The target is a DUF5615 domain-containing protein from Planctomycetaceae.

Target sequence (residues unprefixed): MKWLVDAQLPKRLSERLNELGQDSIHTLELPEANRTTDDQISQIADGQNRAVVSKDSDFLDSHLVTGSPKQFLWVKTGNLSNNALLTLFENKLIELESAFQQVDCVELTQADLILHQ

Starting antibody Fv (heavy chain H:, light chain L:, each numbered sequentially): VH: DVQLQESGPSLVKPSQTLSLTCSVTGDSVTRRSWSWIRKFPGNRLEYMGYVGREGGTGYNPSLKSRISITRDTSKNQYYLDLNSVTTEDTATYYCANSSLSYWGQGTLVTVSA VL: DIVLTQSPATLSVTPGNSVSLSCRASQSVDVDLHWYQQKSHESPRLLIKAADERMSGIPSRFSGSGSGTDFTLSINSVETEDFGMYFCQQDYTEISTFGGGTKLEIK

Predicted structure:
Amino acid sequence: MKWLVDAQLPKRLSERLNELGQDSIHTLELPEANRTTDDQISQIADGQNRAVVSKDSDFLDSHLVTGSPKQFLWVKTGNLSNNALLTLFENKLIELESAFQQVDCVELTQADLILHQ
Amino acid sequence: DVQLQESGPSLVKPSQTLSLTCSVTGDSVTRRSWSWIRKFPGNRLEYMGYVGREGGTGYNPSLKSRISITRDTSKNQYYLDLNSVTTEDTATYYCANSSLSYWGQGTLVTVSA
Amino acid sequence: DIVLTQSPATLSVTPGNSVSLSCRASQSVDVDLHWYQQKSHESPRLLIKAADERMSGIPSRFSGSGSGTDFTLSINSVETEDFGMYFCQQDYTEISTFGGGTKLEIK
Repeated sequence: MKWLVDAQLPKRLSERLNELGQDSIHTLELPEANRTTDDQISQIADGQNRAVVSKDSDFLDSHLVTGSPKQFLWVKTGNLSNNALLTLFENKLIELESAFQQVDCVELTQADLILHQ
Repeated sequence: DVQLQESGPSLVKPSQTLSLTCSVTGDSVTRRSWSWIRKFPGNRLEYMGYVGREGGTGYNPSLKSRISITRDTSKNQYYLDLNSVTTEDTATYYCANSSLSYWGQGTLVTVSA
Repeated sequence: DIVLTQSPATLSVTPGNSVSLSCRASQSVDVDLHWYQQKSHESPRLLIKAADERMSGIPSRFSGSGSGTDFTLSINSVETEDFGMYFCQQDYTEISTFGGGTKLEIK
């Protein structure tokens, strides 16, 4: 899958997704880097067919109200170490790909994926 | 296999701009983030900064007013510009990918009047 | 800035003996600590990533351990080709930092 990882999540998450055969970019890699607005993130992601990955529920609100971002992974894991977060994504990656074949919004907790219709 | 090759002048005068090129083969410059690192006399390594897959940059705060890292996707190259150099900028300069698993051979740049 | 302090600065060893190199971070870097070897006139070579993940092609006598602030590179049965400089590097922060290095030399 193609991903766009928000600046509040570690850049190494994006790098690990790429090591696992995904196509991920991080907000720090965008031309405006850490000044990139949520609207710009959603626009870039939609234009490149990427799911936005973020802890910020504002993306969920925008998805529901405007339909952008088209695909959203809502990270609700709480305060994990970077290593624990990367391990969680690695362990759930196949399930995440399957979930986005069924729905456009997925919630990730430490234990579960919750598919939002 | 990814290969990296630094090129540029070996001697630069104080107050001038140090400009280096990294030529990337075996991968596209757009598929990774790319970094510049330098090693001073006395074996001290310093991470200088990076350019990301979509052109975003991050710079070492000690260099932020003087450093620029850019790329040219048509040439499959990325560049270091370091302005207003002094003799303290004498170092071996390396290009590398962002995970620092592939390194160029290094190029010694001496800053001297 | 996260400061990485490597010790000892120089380590003299007879080939066949085992050694441990220390890297201590001024703040936690989780497991985002990497080990490099640099021989004279060569570029740095990544040995161990993420504290304990040995890179492909690196001999099994090299191993890493630690998390947080205290990290160790171990070399079991040092060979003559192992002499040179060893650096730790953290990429927990956006702008990376390196340790001052340990020189491994023949006793």

All structures and outcomes here come from computation, not from measurement.

Trial 1 made the substitution H:Y50W in CDR-H2, where tyrosine only grazed K11 and L28. The variant was a better predicted binder and became the best design so far. Tryptophan packed against K11, L28 and E29, suggesting that its larger ring filled spare room. H:S33 gained a hydrogen bond to K11, while L:K49 lost its salt bridge to E19.

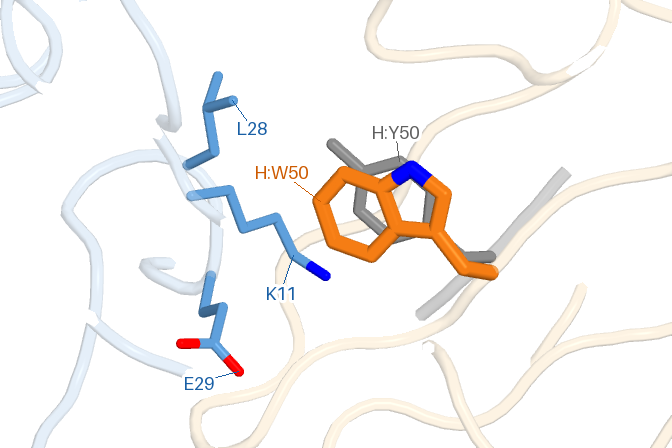
H:Y50W, with the old side chain gray, the new one orange, and target residues K11, L28 and E29 blue. Each close-up shows one of several predicted models, with close polar atoms joined by dashes; a bond that most other predictions lack is treated as absent in the text.

Trial 2, H:S98G, removed a CDR-H3 hydroxyl that hydrogen-bonded to E15. Predicted binding was weaker, so serine stayed. Glycine hardly reached E15, and the lost bond probably outweighed the return of the L:K49 salt bridge.

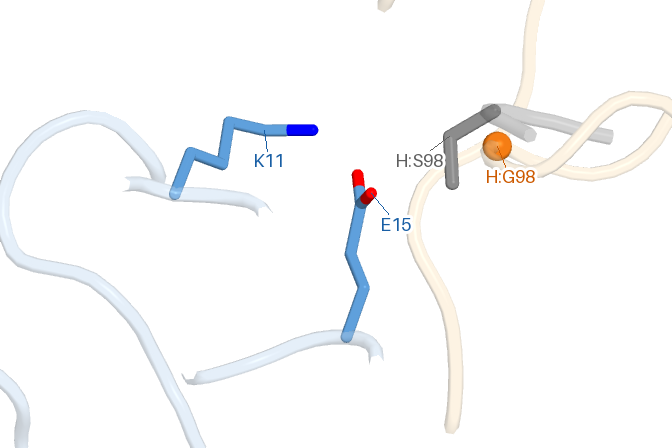
H:S98G beside K11 and E15.

In trial 3, H:G52S replaced a CDR-H2 glycine that lightly touched E29. By the model, this variant was far less likely to bind. It could not be placed reliably on the target; perhaps the loop had no room for a side chain there.

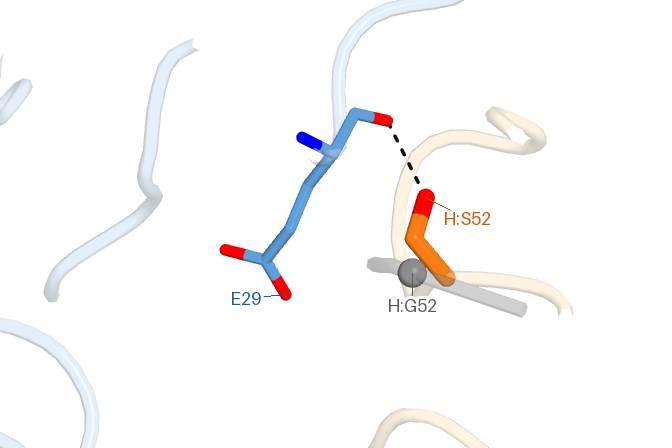
H:G52S beside E29.

Trial 4 combined H:R31K in CDR-H1 with H:G56L in CDR-H2. The arginine had brushed N18, and the glycine had shared a backbone hydrogen bond with E29. Predicted binding was much weaker, with no dependable pose. Leucine may have distorted the loop, but neither substitution was tested alone.

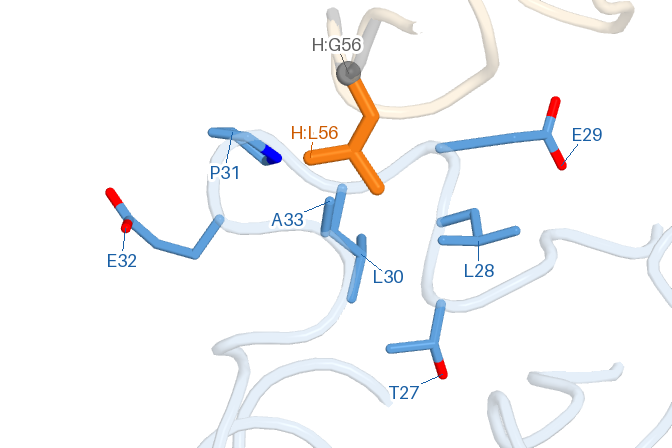
H:G56L overlaid on the earlier design's pose, beside target residues T27 through A33.

Trial 5 introduced L:V31D in CDR-L1, where valine rested against N83. Predicted binding was stronger, and the substitution was carried forward. Aspartate kept that packing, while L:D32 settled against N82, L:E53 hydrogen-bonded to N83, and H:R31 bonded to the Q22 backbone. A polar residue plausibly suited this asparagine-rich patch, although the new contacts all arose elsewhere.

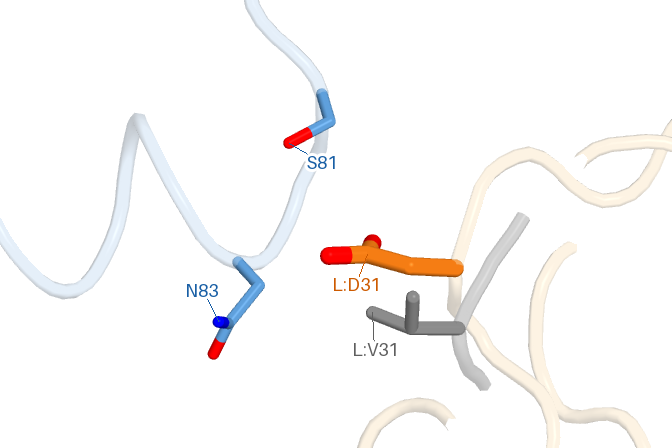
L:V31D beside S81 and N83.

Trial 6, H:S33G, took away the CDR-H1 serine that hydrogen-bonded to K11. The result was a poorer predicted binder. Glycine merely skimmed E29, and H:W50 lost its packing there. Despite some light-chain gains, the hydroxyl seemed useful for holding this region together.

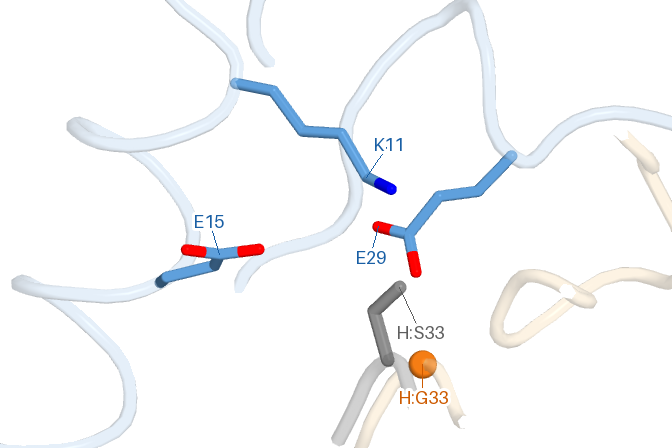
H:S33G beside K11, E15 and E29.

Trial 7 paired H:R32L in CDR-H1 with L:H34F in CDR-L1. The arginine had made faint contact with N18 and E19, the histidine with R12. Predicted binding was essentially unchanged, and neither was kept. Both replacements stayed marginal. New hydrogen bonds, including H:S99 to E19, may have offset the backbone bonds to E29 lost by H:E54 and H:G55.

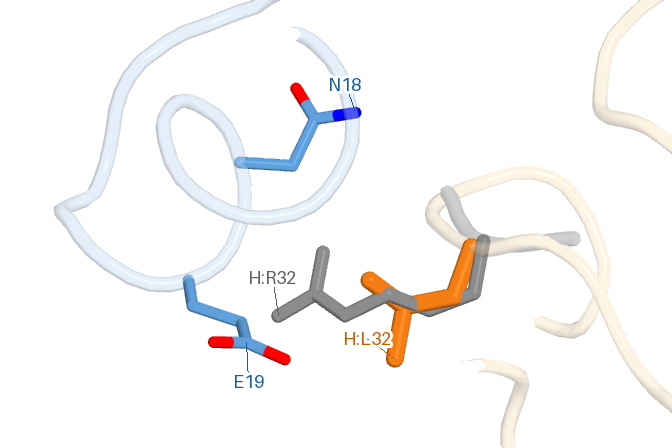
H:R32L beside N18 and E19.

Trial 8 tested H:R53G in CDR-H2. Though near the positive R50, this arginine formed a salt bridge with D23, hydrogen-bonded to N18, E29 and the S24 backbone, and lay against I25 and E29. The variant was a far poorer predicted binder. Glycine retained only a trace of contact with E29, so the long, charged side chain had probably served as an anchor.

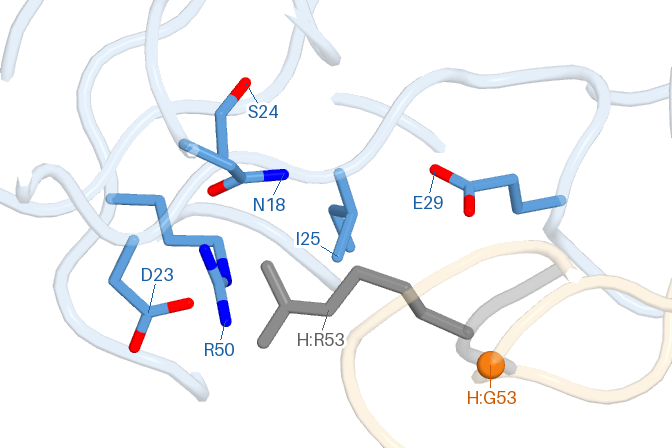
H:R53G among N18, D23, S24, I25, E29 and R50.

Trial 9 changed the same arginine with H:R53M and added H:R32K at the fringe of N18 and E19. The model rated binding far less likely and found no convincing arrangement. Methionine offers length but cannot form a salt bridge with D23, a plausible cause, though H:R32K may have contributed.

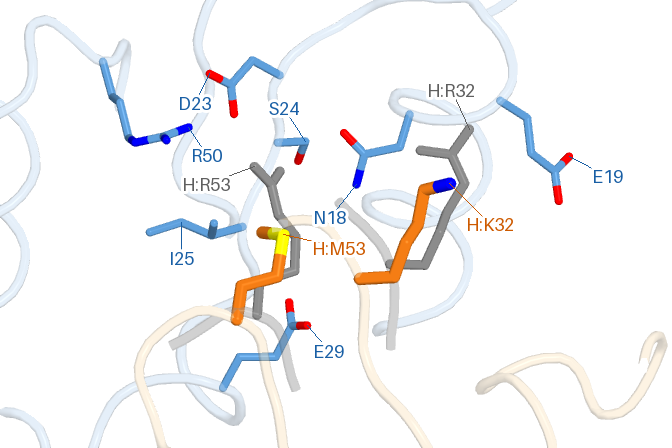
H:R53M and H:R32K among N18, E19, D23, S24, I25, E29 and R50.

Trial 10 joined H:S33N, at the serine bonded to K11, with H:G55S, at a CDR-H2 glycine bonded to the E29 backbone. Predicted binding became much weaker. Both new residues made only glancing contacts, and H:R53 no longer packed against E29. Extra bulk at either site may have unseated the loops.

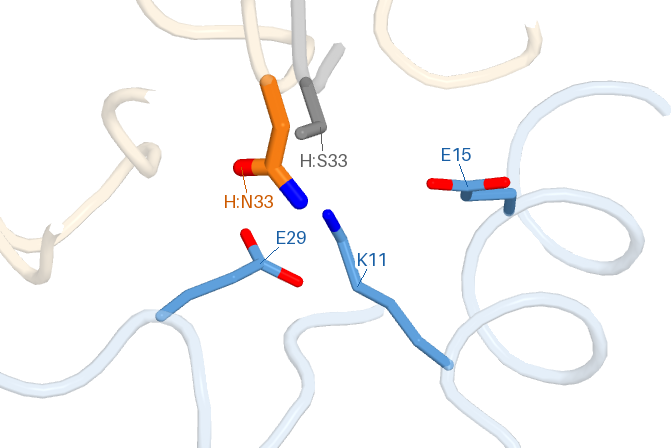
H:S33N beside K11, E15 and E29.

Trial 11 combined the reversion H:W50Y with L:A50G in CDR-L2. Tryptophan had covered K11, L28 and E29, while alanine had scarcely met N83. This was a far better predicted binder and became the best design so far. Tyrosine packed against L28 and hydrogen-bonded to its backbone, and the glycine backbone bonded to N83. L:D30 and L:D31 gained bonds to N82 and S81, respectively. Removing the methyl may have let the light chain sit closer, but the credit could not be divided between the substitutions.

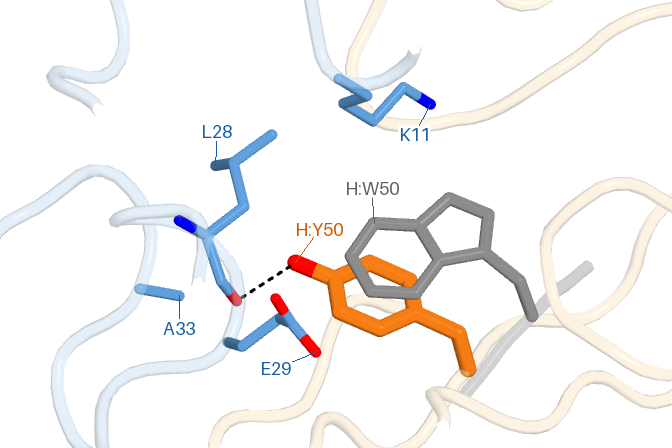
H:W50Y beside K11, L28, E29 and A33.

Trial 12 made H:S98K and L:D31V. The serine had hydrogen-bonded to E15, and the aspartate to S81 and N83. Predicted binding was far weaker, and no reliable complex emerged. Valine's side chain cannot hydrogen-bond, and lysine may have been too long despite a charge complementary to E15.

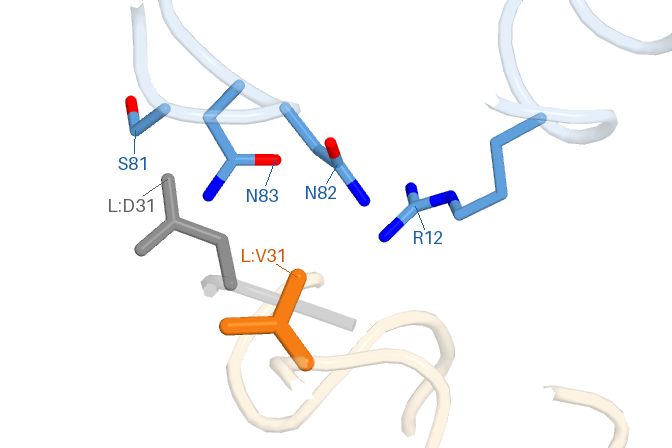
L:D31V beside R12, S81, N82 and N83.

In trial 13, H:Y50L and H:G56I replaced residues bonded to the backbones of L28 and E29, respectively. The pair gave a much poorer predicted binder. Leucine made no lasting contact. Isoleucine reached L30 and P31, but H:R53, H:E54 and position H:56 lost their backbone bonds to E29. The added hydrophobic contact apparently could not compensate.

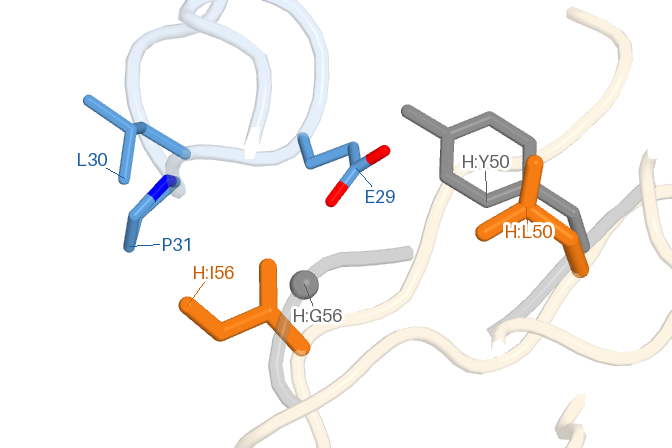
H:G56I and H:Y50L near E29, L30 and P31, with the old binder overlaid on the new pose.

Trial 14 altered CDR-L3 with L:Y92L and L:E94S. Tyrosine had grazed N82; glutamate had packed against L28 and bonded to N34 and, through its backbone, K11. By the model, binding was about as likely as before, and the pair was dropped. Leucine still grazed N82 and serine still met L28, suggesting that the lost bonds mattered little.

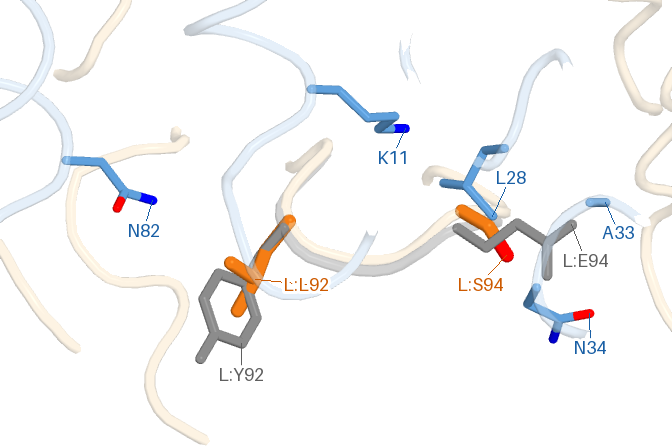
L:E94S and L:Y92L among K11, L28, A33, N34 and N82.

Trial 15 placed L:G50T at the glycine whose backbone bonded to N83. Predicted binding was much weaker. Threonine leaned on R12 instead, L:D31 lost its bond to the N83 backbone, and L:D91 its bond to K11. The branched side chain probably displaced the light chain.

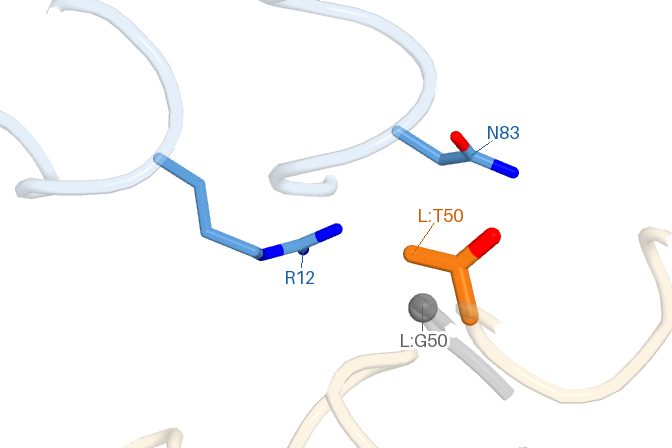
L:G50T beside R12 and N83.

Trial 16 combined L:D31L and L:G50L, at residues that both hydrogen-bonded to N83. The variant was far less likely to bind, by the model, and had no trustworthy pose. Lost polar contacts, crowding, or both could have been responsible.

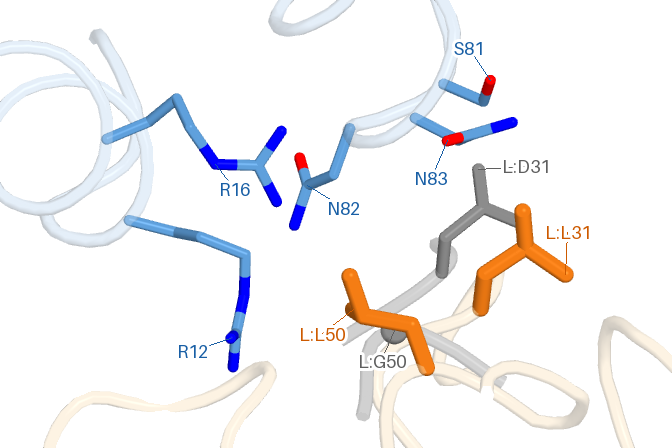
L:D31L and L:G50L among R12, R16, S81, N82 and N83.

Trial 17 tried H:S99H in CDR-H3, where serine hardly touched E15. The variant was a comparable predicted binder and was not retained. Histidine packed against E15 and hydrogen-bonded to it; the contacts did not explain why this brought no gain.

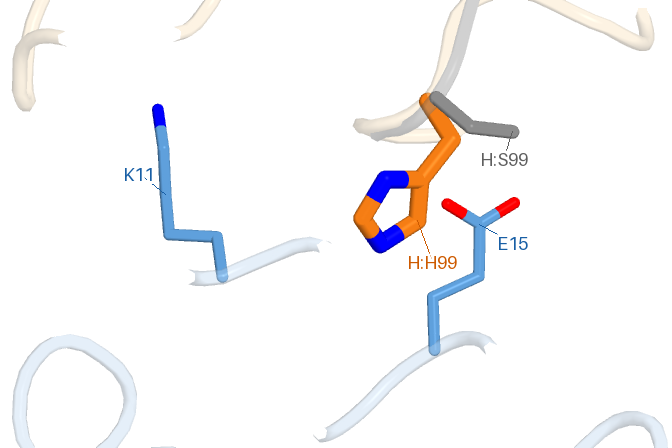
H:S99H beside K11 and E15.

Trial 18 made L:D31L alone, replacing the aspartate bonded to S81 and N83. It produced a far poorer predicted binder. Leucine still lay against N83, but the hydrogen bonds vanished, as did the packing of L:D32 against N82. Because the two side chains are similar in shape, polarity was the likely difference.

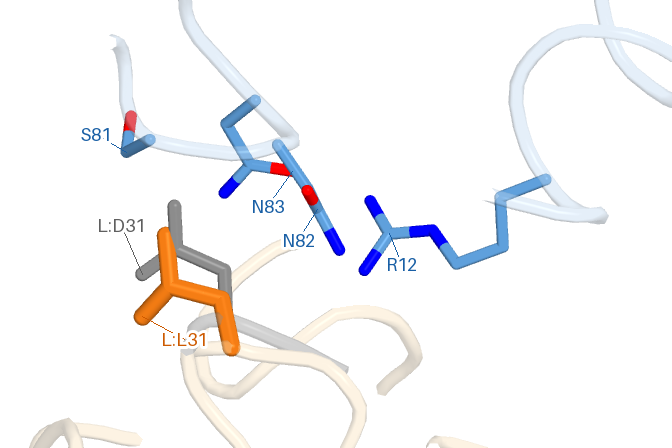
L:D31L beside R12, S81, N82 and N83.

The best design overall came from trial 11. It differed from the start only by L:V31D and L:A50G, yet its predicted binding was far stronger and its interface was modelled with confidence.

Final sequence: VH: DVQLQESGPSLVKPSQTLSLTCSVTGDSVTRRSWSWIRKFPGNRLEYMGYVGREGGTGYNPSLKSRISITRDTSKNQYYLDLNSVTTEDTATYYCANSSLSYWGQGTLVTVSA VL: DIVLTQSPATLSVTPGNSVSLSCRASQSVDDDLHWYQQKSHESPRLLIKGADERMSGIPSRFSGSGSGTDFTLSINSVETEDFGMYFCQQDYTEISTFGGGTKLEIK

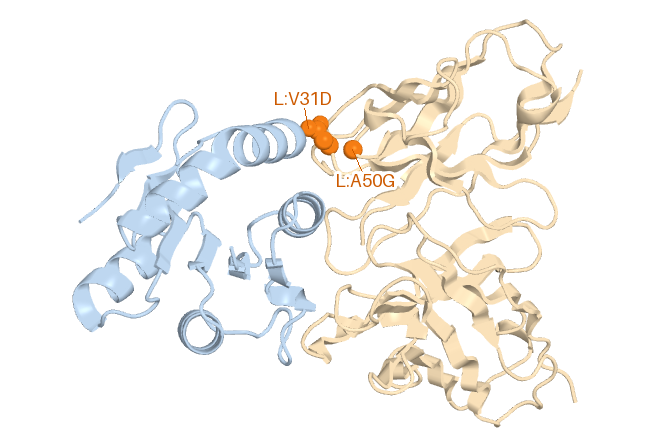
The final complex, with the target pale blue, the binder pale orange, and side chains that differ from the start as orange spheres.

The predictions favored a close, largely polar fit. Along target residues D23 to L30, that meant arginine at H:53 to pair with D23, an aromatic ring at H:50 against L28, and glycines at H:52, H:55 and H:56, in the loop that held the E29 backbone, although only H:G52 was tested alone. Serines at H:33 and H:98 supplied compact hydrogen-bonding groups for E29 and E15. At S81 to N83, the model preferred aspartate at L:31 and glycine at L:50. The final interface also held salt bridges from L:D32 to R12, L:E53 to R16 and L:K49 to E19, which no substitution tested directly.

The predictions argued against adding bulk at those glycines, removing the H:53 arginine or either serine hydroxyl, and making L:31 hydrophobic. The substitutions tried at H:32, H:99, L:34, L:92 and L:94 were tolerated but offered no predicted advantage.